Engineer: The target is a DUF7683 domain-containing protein from Pseudomonas.

Target sequence: MKHKIMGVVDGDDFATYETTLGIDGEALAKIMNWSQKEDHLYDYELSAAQIEALEKACSIELPRNLLLFLTSSN

Starting nanobody, numbered sequentially along the chain: EVQLVESGGGVVQPGGSLRLSCAASGFPFSSSTMSWVRQAPGKGPEWVSWITGFSGKTFYADSVKGRFTISRDNSKNTLYLQMNSLRPEDTALYYCARDRVFLDRISIDYSSQGTLVTVSS

The predicted pose of the binder on its target:
């Protein structure tokens, strides 16, 4: 299971930023407030709190000047 | 349990308007990217519009840009599609869906039956 952060410049409809997260699925599900297994199949816009939690959990910095989304794939 | 229930379809004349609604439950609606997809008789699904979660930014297929408006009310877990200046080629079964913008854009997951829009004189 791969989890990626996709970044979109406000006003654009395509990603200009992409990074793969090194995070286990259980920790990610807590940050995303997922309650079902199937929740990871879809894309989510990240809140500021979720961005901060992911930065701390993964020891990374994420661009705050972009719209950020979580996407997951096998 | 995840549910998506579409409503608001009907028969209208060309140039008319309709407003579709999609009641959502069982998933984190406010953060979910959501879309409208339509399927005309005998054709494959066509993406119509999508909207981001919290920021509410909207995106449209060229075929509907300027005529259709997607919106959401996160306090009511409801997605909307305002359709103006309707044309016969807009005739289709309309579905709302949780979107996979960066993977598989066209998915009819969790929609029950959709809502039928027929534009004819």
């Amino acid at each position: 299971m791969k989890h990626k952060i996709m970044g979109v410049v406000d006003g654009d409809d395509f990603a200009t930023y992409e990074t793969t997260l090194g995070i286990d699925g259980e920790a990610l599900a807590k940050i995303m407030n997922w309650s079902q297994k199937e929740d990871h199949l879809y894309d989510y816009e990240l809140s500021a709190a979720q961005i901060e939690a992911l930065e701390k959990a993964c020891s990374i910095e994420l661009p705050r000047n972009l719209l950020l989304f979580l996407t997951s794939s096998n | 349990e995840v549910q998506l229930v579409e409503s608001g379809g009907g028969v209208v004349q060309p140039g008319g308007s309709l407003r579709l609604s999609c009641a959502a439950s069982g998933f984190p609606f406010s953060s979910s990217t959501m879309s409208w997809v339509r399927q005309a008789p005998g054709k494959g699904p066509e993406w119509v519009s999508w909207i981001t979660g919290f920021s509410g930014k909207t995106f449209y297929a060229d075929s509907v840009k300027g005529r259709f408006t997607i919106s959401r009310d996160n306090s009511k877990n409801t997605l909307y599609l305002q359709m103006n200046s309707l044309r016969p080629e807009d005739t289709a079964l309309y579905y709302c869906a949780r979107d996979r913008v960066f993977l598989d854009r066209i998915s009819i997951d969790y929609s029950s039956q959709g809502t039928l829009v027929t534009v004819s004189s």

Analyst: Every structure and effect on binding here is a prediction model's presumably reasonable guess, and none is measured.

Engineer: What do T33S and V101I do together to the binder?

Analyst: They make it a poorer predicted binder, so the starting design remains the baseline. Its Thr33 hydrogen-bonds to the backbone of target Asp43 and rests against that residue and Phe69, while its Val101 backbone also bonds to Asp43. The variant has no reliable pose, and neither mutation can be blamed alone.

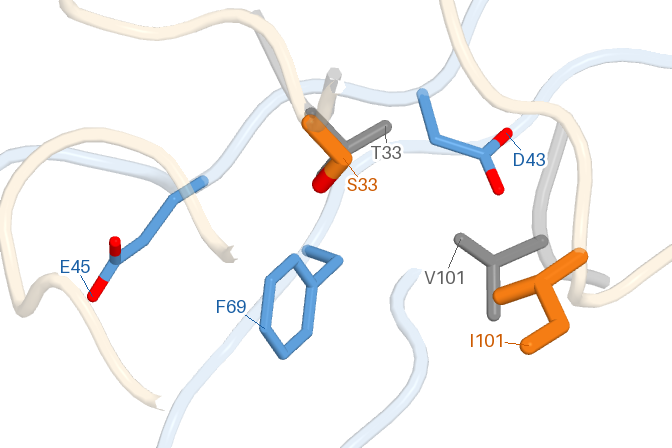
T33S and V101I, with old side chains in gray, new ones in orange, and target Asp43, Glu45 and Phe69 in blue. In every panel, a dashed line is a polar contact in that particular model; the text goes by what most predictions agree on, which may be fewer bonds.

Engineer: What about D109L?

Analyst: It ranks higher and becomes the baseline. Neither Asp109 nor Leu109 touches the target consistently, though binder Arg98 gains a hydrogen bond to target Tyr44. The benefit is presumably indirect.

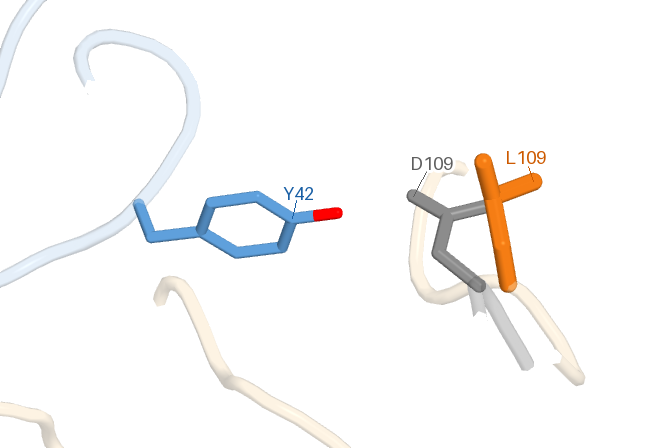
D109L, with target Tyr42.

Engineer: How does T52K fare?

Analyst: The modelled interaction gets far weaker. Binder Thr52 lies against target Phe69, and with lysine the nanobody cannot be placed confidently. A long, charged side chain probably suits that aromatic surface poorly.

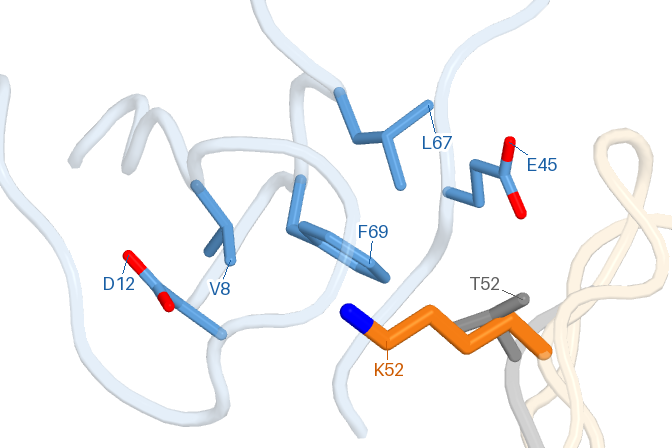
T52K, with target Val8, Leu67 and Phe69.

Engineer: And P28N?

Analyst: That ranks lower. Binder Pro28 grazes target Met32, Asn33, Trp34 and Tyr44, whereas asparagine brushes only Met32. Binder Thr33 gains contacts with target Asp43 and Phe69, but losing proline's light touches or its rigidity may cost more.

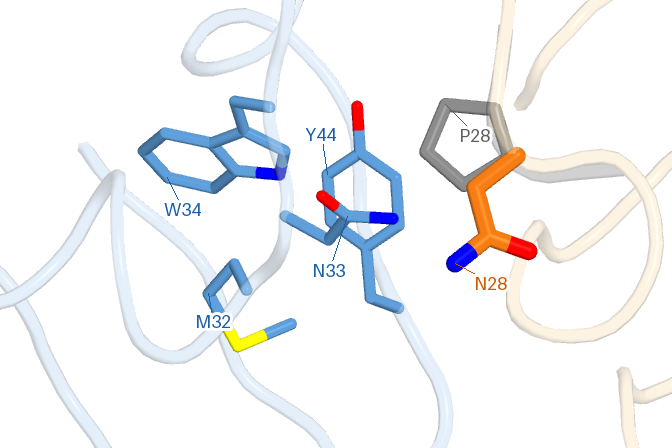
P28N, with target Met32, Asn33, Trp34 and Tyr44.

Engineer: What happens with S31L?

Analyst: By the model, it is far less likely to bind. Binder Ser31 sits against target Tyr44 and makes a backbone-to-backbone hydrogen bond with Glu45. No convincing pose emerges with leucine, perhaps because its bulk keeps the backbones apart.

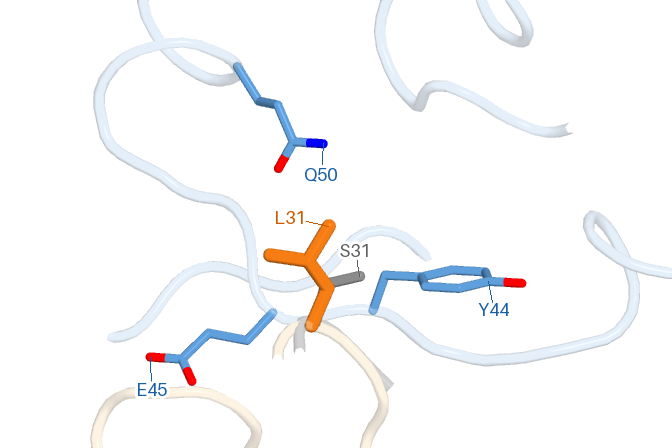
S31L, with target Tyr44, Glu45 and Gln50.

Engineer: How does D99N compare?

Analyst: It ranks about the same, so the baseline keeps Asp99. Both residues bond backbone to backbone with target Asp43, which suggests the charge is dispensable. Elsewhere, binder Thr33 gains contacts with target Asp43 and Phe69, while binder Leu103 leaves target Ser73.

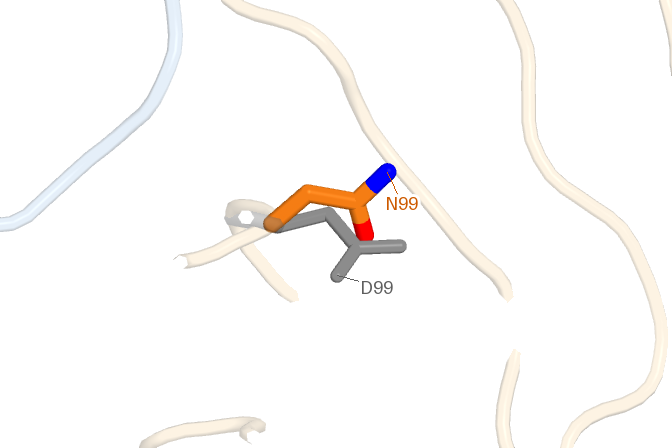
D99N, with no target residue close enough to draw.

Engineer: What does L103G do?

Analyst: It gives a far better predicted binder and joins D109L in the baseline. Leu103's contact with target Ser73 disappears, glycine makes no steady replacement, and binder Ser32 settles against target Tyr44. The contacts hardly explain so large a gain; glycine may let the loop adopt a more comfortable shape.

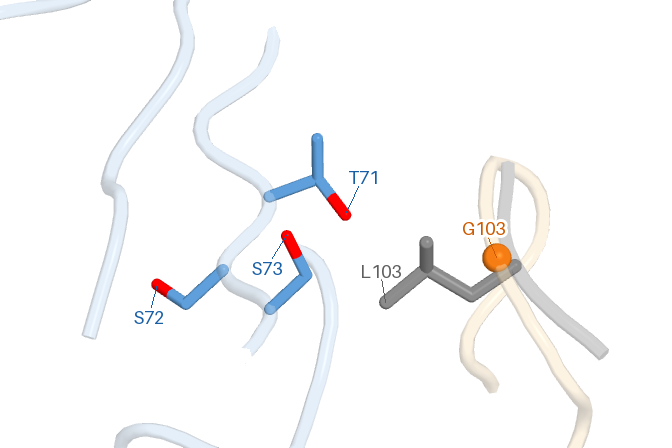
L103G, with target Thr71, Ser72 and Ser73.

Engineer: What about the trial pairing K57R with V101P?

Analyst: The modelled interaction gets stronger, and both are carried forward. Binder Arg57 keeps lysine's packing and salt bridge with target Asp10. Pro101 trades valine's backbone hydrogen bond to target Asp43 for packing against it, and binder Phe102 now leans on Asp43 too. Proline may steady the loop, but neither mutation is tested alone.

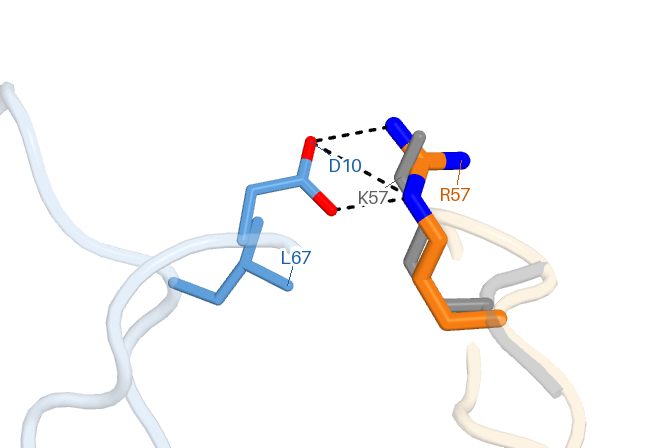
K57R, with target Asp10 and Leu67.

Engineer: And T33N with R57K?

Analyst: The pair ranks far lower. Binder Lys57 retains the salt bridge to target Asp10. Asn33 still reaches target Phe69 and bonds to the Asp43 backbone, but loses threonine's backbone-to-backbone bond and packing with Asp43. Binder Asp99 also loses its bond to Asp43, and binder Ser32 leaves target Tyr44. This suggests trouble at position 33, without isolating it.

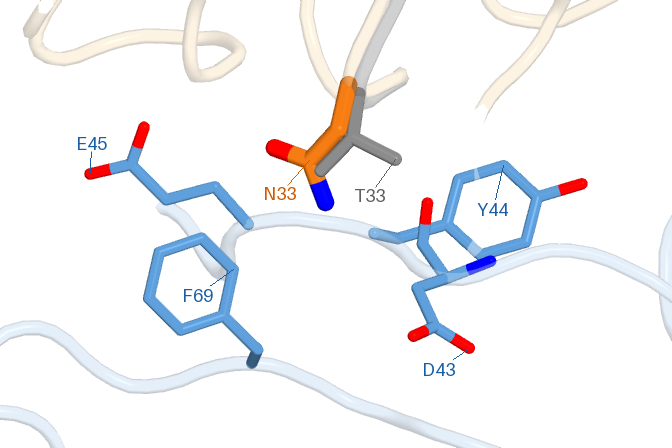
T33N, with target Asp43, Tyr44, Glu45 and Phe69.

Engineer: How do T52F and P101R fare?

Analyst: They make a far poorer predicted binder, with a different pose. Binder position 52 moves from target Phe69 to Leu41 and Tyr42. Where Pro101 lies against target Asp43, arginine instead contacts Tyr42, Tyr44 and the Glu45 backbone. Either larger side chain might disrupt the original fit, and new contacts need not mean improvement.

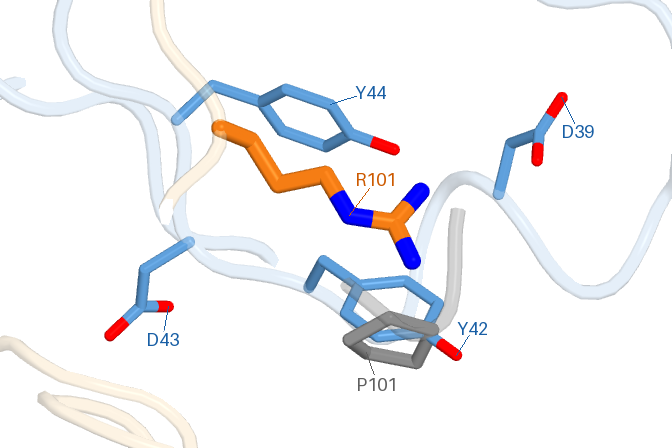
P101R, with the old binder laid onto the new pose beside target Asp39, Tyr42, Asp43 and Tyr44.

Engineer: What comes of F59N?

Analyst: The modelled interaction becomes much weaker. Binder Phe59 rests against target Asp12 and Asp13, while asparagine only skims Asp13. Binder Thr33 also loses its packing with target Asp43 and Phe69. Even beside acidic residues, the broad ring seems to help seat the nanobody.

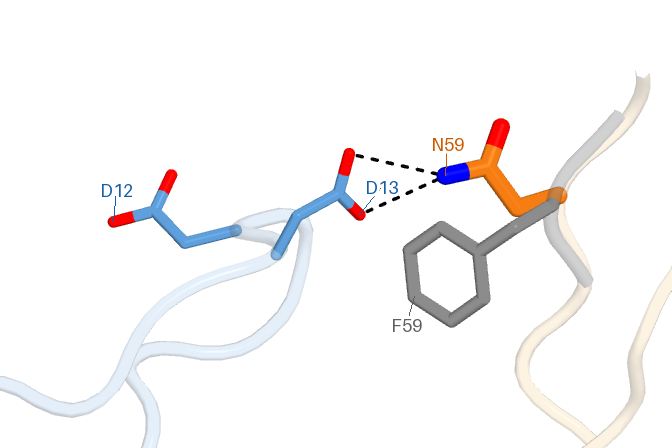
F59N, with target Asp12 and Asp13.

Engineer: And G53Y?

Analyst: It ranks far lower. Binder Gly53 hydrogen-bonds through its backbone to target Glu45, and the tyrosine variant finds no dependable placement. There may be little room for a side chain, or the turn may need glycine's flexibility.

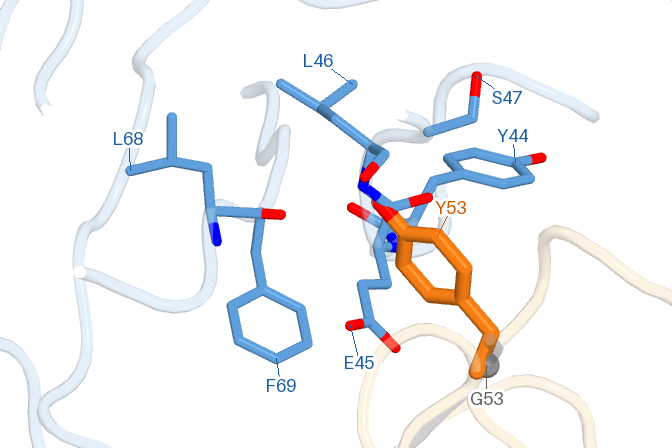
G53Y laid onto the earlier design's pose, with target Tyr44, Glu45, Leu46 and Phe69.

Engineer: What does D99Y do?

Analyst: The model makes it far less likely to bind. Asp99's backbone bond with target Asp43 gives way to a glancing touch. Binder Arg100 gains a salt bridge to Asp43, but binder Thr33 and Phe102 stop packing against it. Since asparagine is tolerated here, bulk is a likelier cause than lost charge.

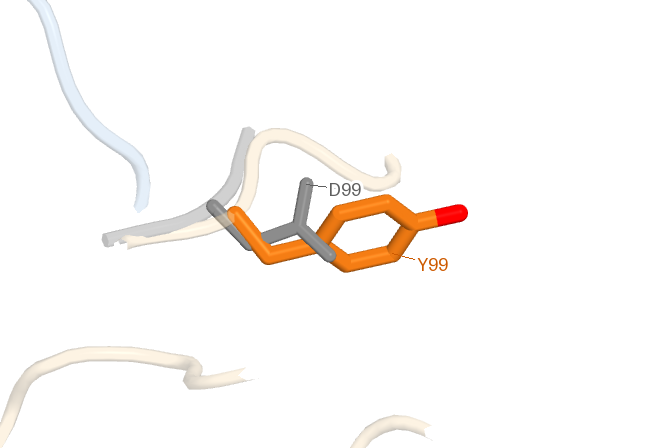
D99Y, with no target residue close enough to draw.

Engineer: How about S55L with G103N?

Analyst: The result is a much poorer predicted binder. Binder Ser55 bonds to target Glu45 through both backbone and side chain and touches Leu67, while binder Gly103 grazes target Asp43 and Thr71. The variant has no trustworthy pose. Losing serine's hydroxyl or glycine's freedom could each be responsible.

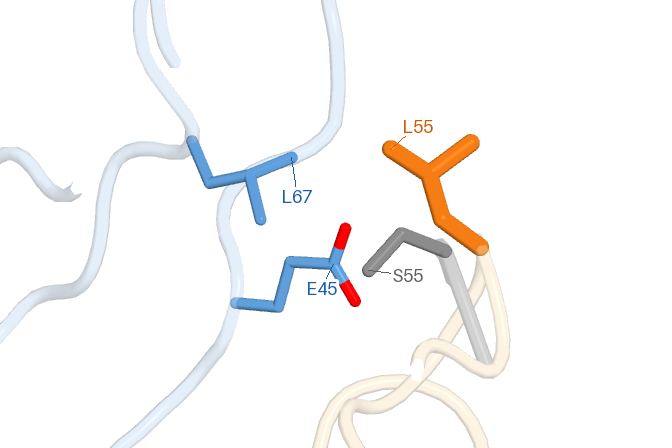
S55L, with target Glu45 and Leu67.

Engineer: What about S31Y and F102Y together?

Analyst: They rank far lower. In the baseline, Ser31 meets target Tyr44 and Glu45, and Phe102 nestles among target Met6, Val8, Asp43, Phe69 and Thr71. The variant cannot be placed reliably. Crowding at position 31 would echo S31L, though an added hydroxyl at 102 might also suit its largely nonpolar surroundings poorly.

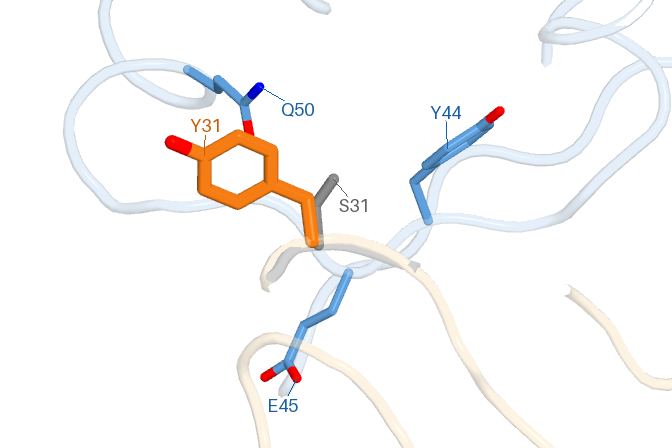
S31Y laid onto the earlier design's pose, with target Tyr44, Glu45 and Gln50.

Engineer: And G103D with L109D?

Analyst: The modelled interaction weakens greatly. Binder Gly103 only brushes target Asp43 and Thr71, Leu109 has no steady contact, and the variant's pose is uncertain. Aspartate at 103 might repel Asp43 or constrain the loop, while L109D undoes an earlier gain; their shares are unknown.

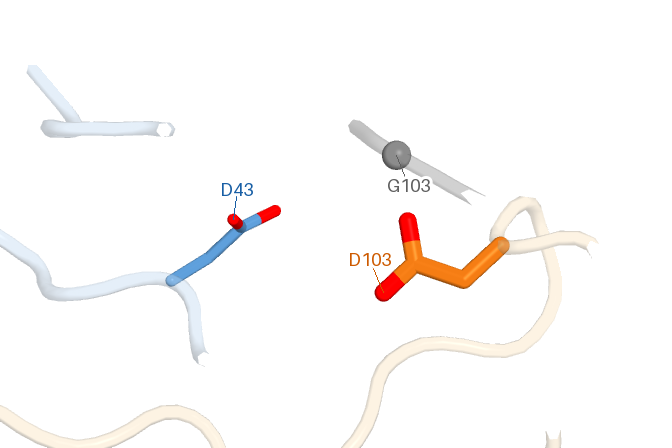
G103D laid onto the earlier design's pose, with target Asp43.

Engineer: What happens with D104G?

Analyst: It is more likely to bind, by the model, and becomes the baseline. Neither residue at 104 holds a target contact, but the backbone of binder Gly103 gains a hydrogen bond to target Asp43. Binder Phe102 also shifts its packing from target Asp43 and Thr71 to Phe14. Added flexibility or less negative charge near an acidic surface could explain the gain.

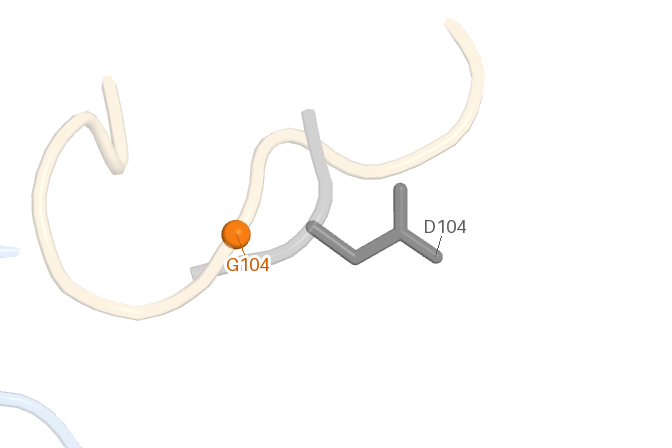
D104G, with no target residue close enough to draw.

Engineer: How do G53H and R98V do?

Analyst: Together they rank far lower. Baseline Gly53 bonds to target Glu45, while Arg98 forms a salt bridge with target Asp39, lies against Tyr42 and bonds to Tyr44. The variant yields no credible pose. Histidine may be as awkward as tyrosine at 53, and valine lacks arginine's reach and charge, but the trial cannot separate them.

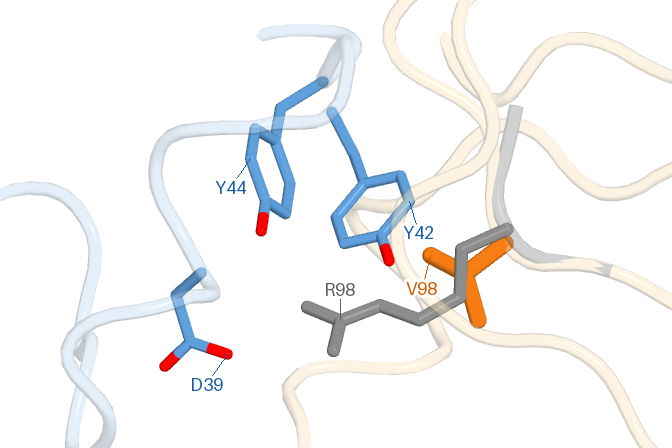
R98V laid onto the earlier design's pose, with target Asp39, Tyr42 and Tyr44.

Engineer: What about S32T?

Analyst: The modelled interaction is essentially unchanged, so Ser32 stays. Either residue rests against target Tyr44. Binder Phe102 gains contact with target Asp13, while binder Arg98 and Arg100 lose hydrogen bonds to target Tyr44 and Leu41, respectively.

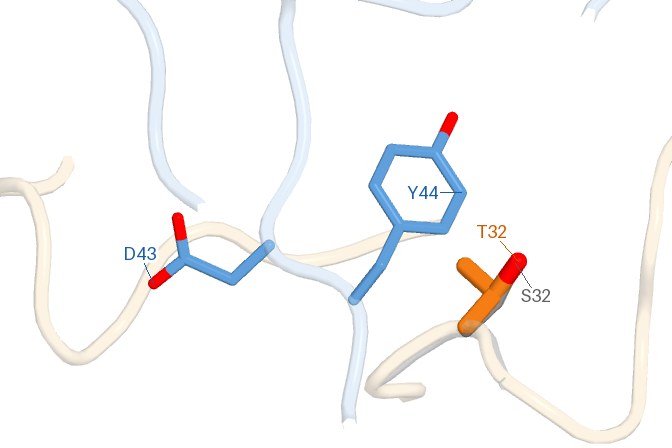
S32T, with target Asp43 and Tyr44.

Engineer: Which design ranks highest overall?

Analyst: The one carrying K57R, V101P, L103G, D104G and D109L. It is a far better predicted binder than the start, with a confidently modelled interface.

Final sequence: EVQLVESGGGVVQPGGSLRLSCAASGFPFSSSTMSWVRQAPGKGPEWVSWITGFSGRTFYADSVKGRFTISRDNSKNTLYLQMNSLRPEDTALYYCARDRPFGGRISILYSSQGTLVTVSS

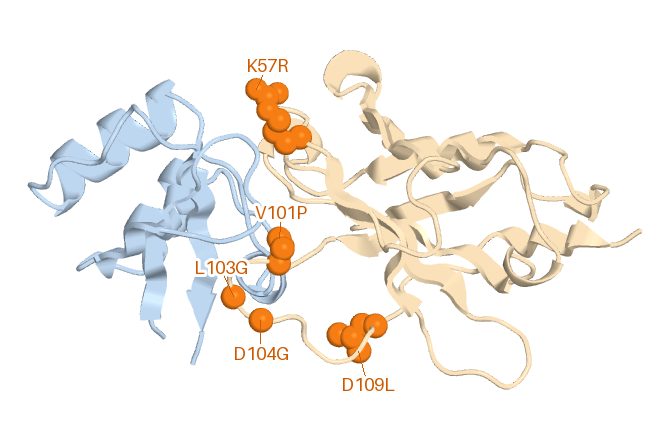
The whole final complex, with the target pale blue, the binder pale orange and side chains that differ from the start as orange spheres.

Engineer: What does this target want from a binder?

Analyst: The predictions favor close backbone contact with target Asp43 through Glu45. Binder Ser31, Thr33 and Asp99 pair with that backbone, while binder Gly53, Phe54 and Ser55 hydrogen-bond to Glu45. Compact residues seem to suit this arrangement: serine at 31 and 55, serine or threonine at 32, threonine at 33 and 52, glycine at 53, and aspartate or asparagine at 99.

Around that core, the favored design sets positive side chains at 57 and 98 against target Asp10 and Asp39. It uses phenylalanines for packing at 54, 59 and 102, the last against target Met6, Val8, Phe14 and Phe69. The predictions also favor glycine at binder positions 103 and 104 and leucine at 109, probably for largely indirect reasons, and Pro101 alongside Arg57.

They disfavor large side chains at binder positions 31, 52, 53 and 99, and asparagine in place of Pro28 or Phe59. Changes at 33, 55, 98 and 102 also look risky, though that evidence comes only from paired mutations.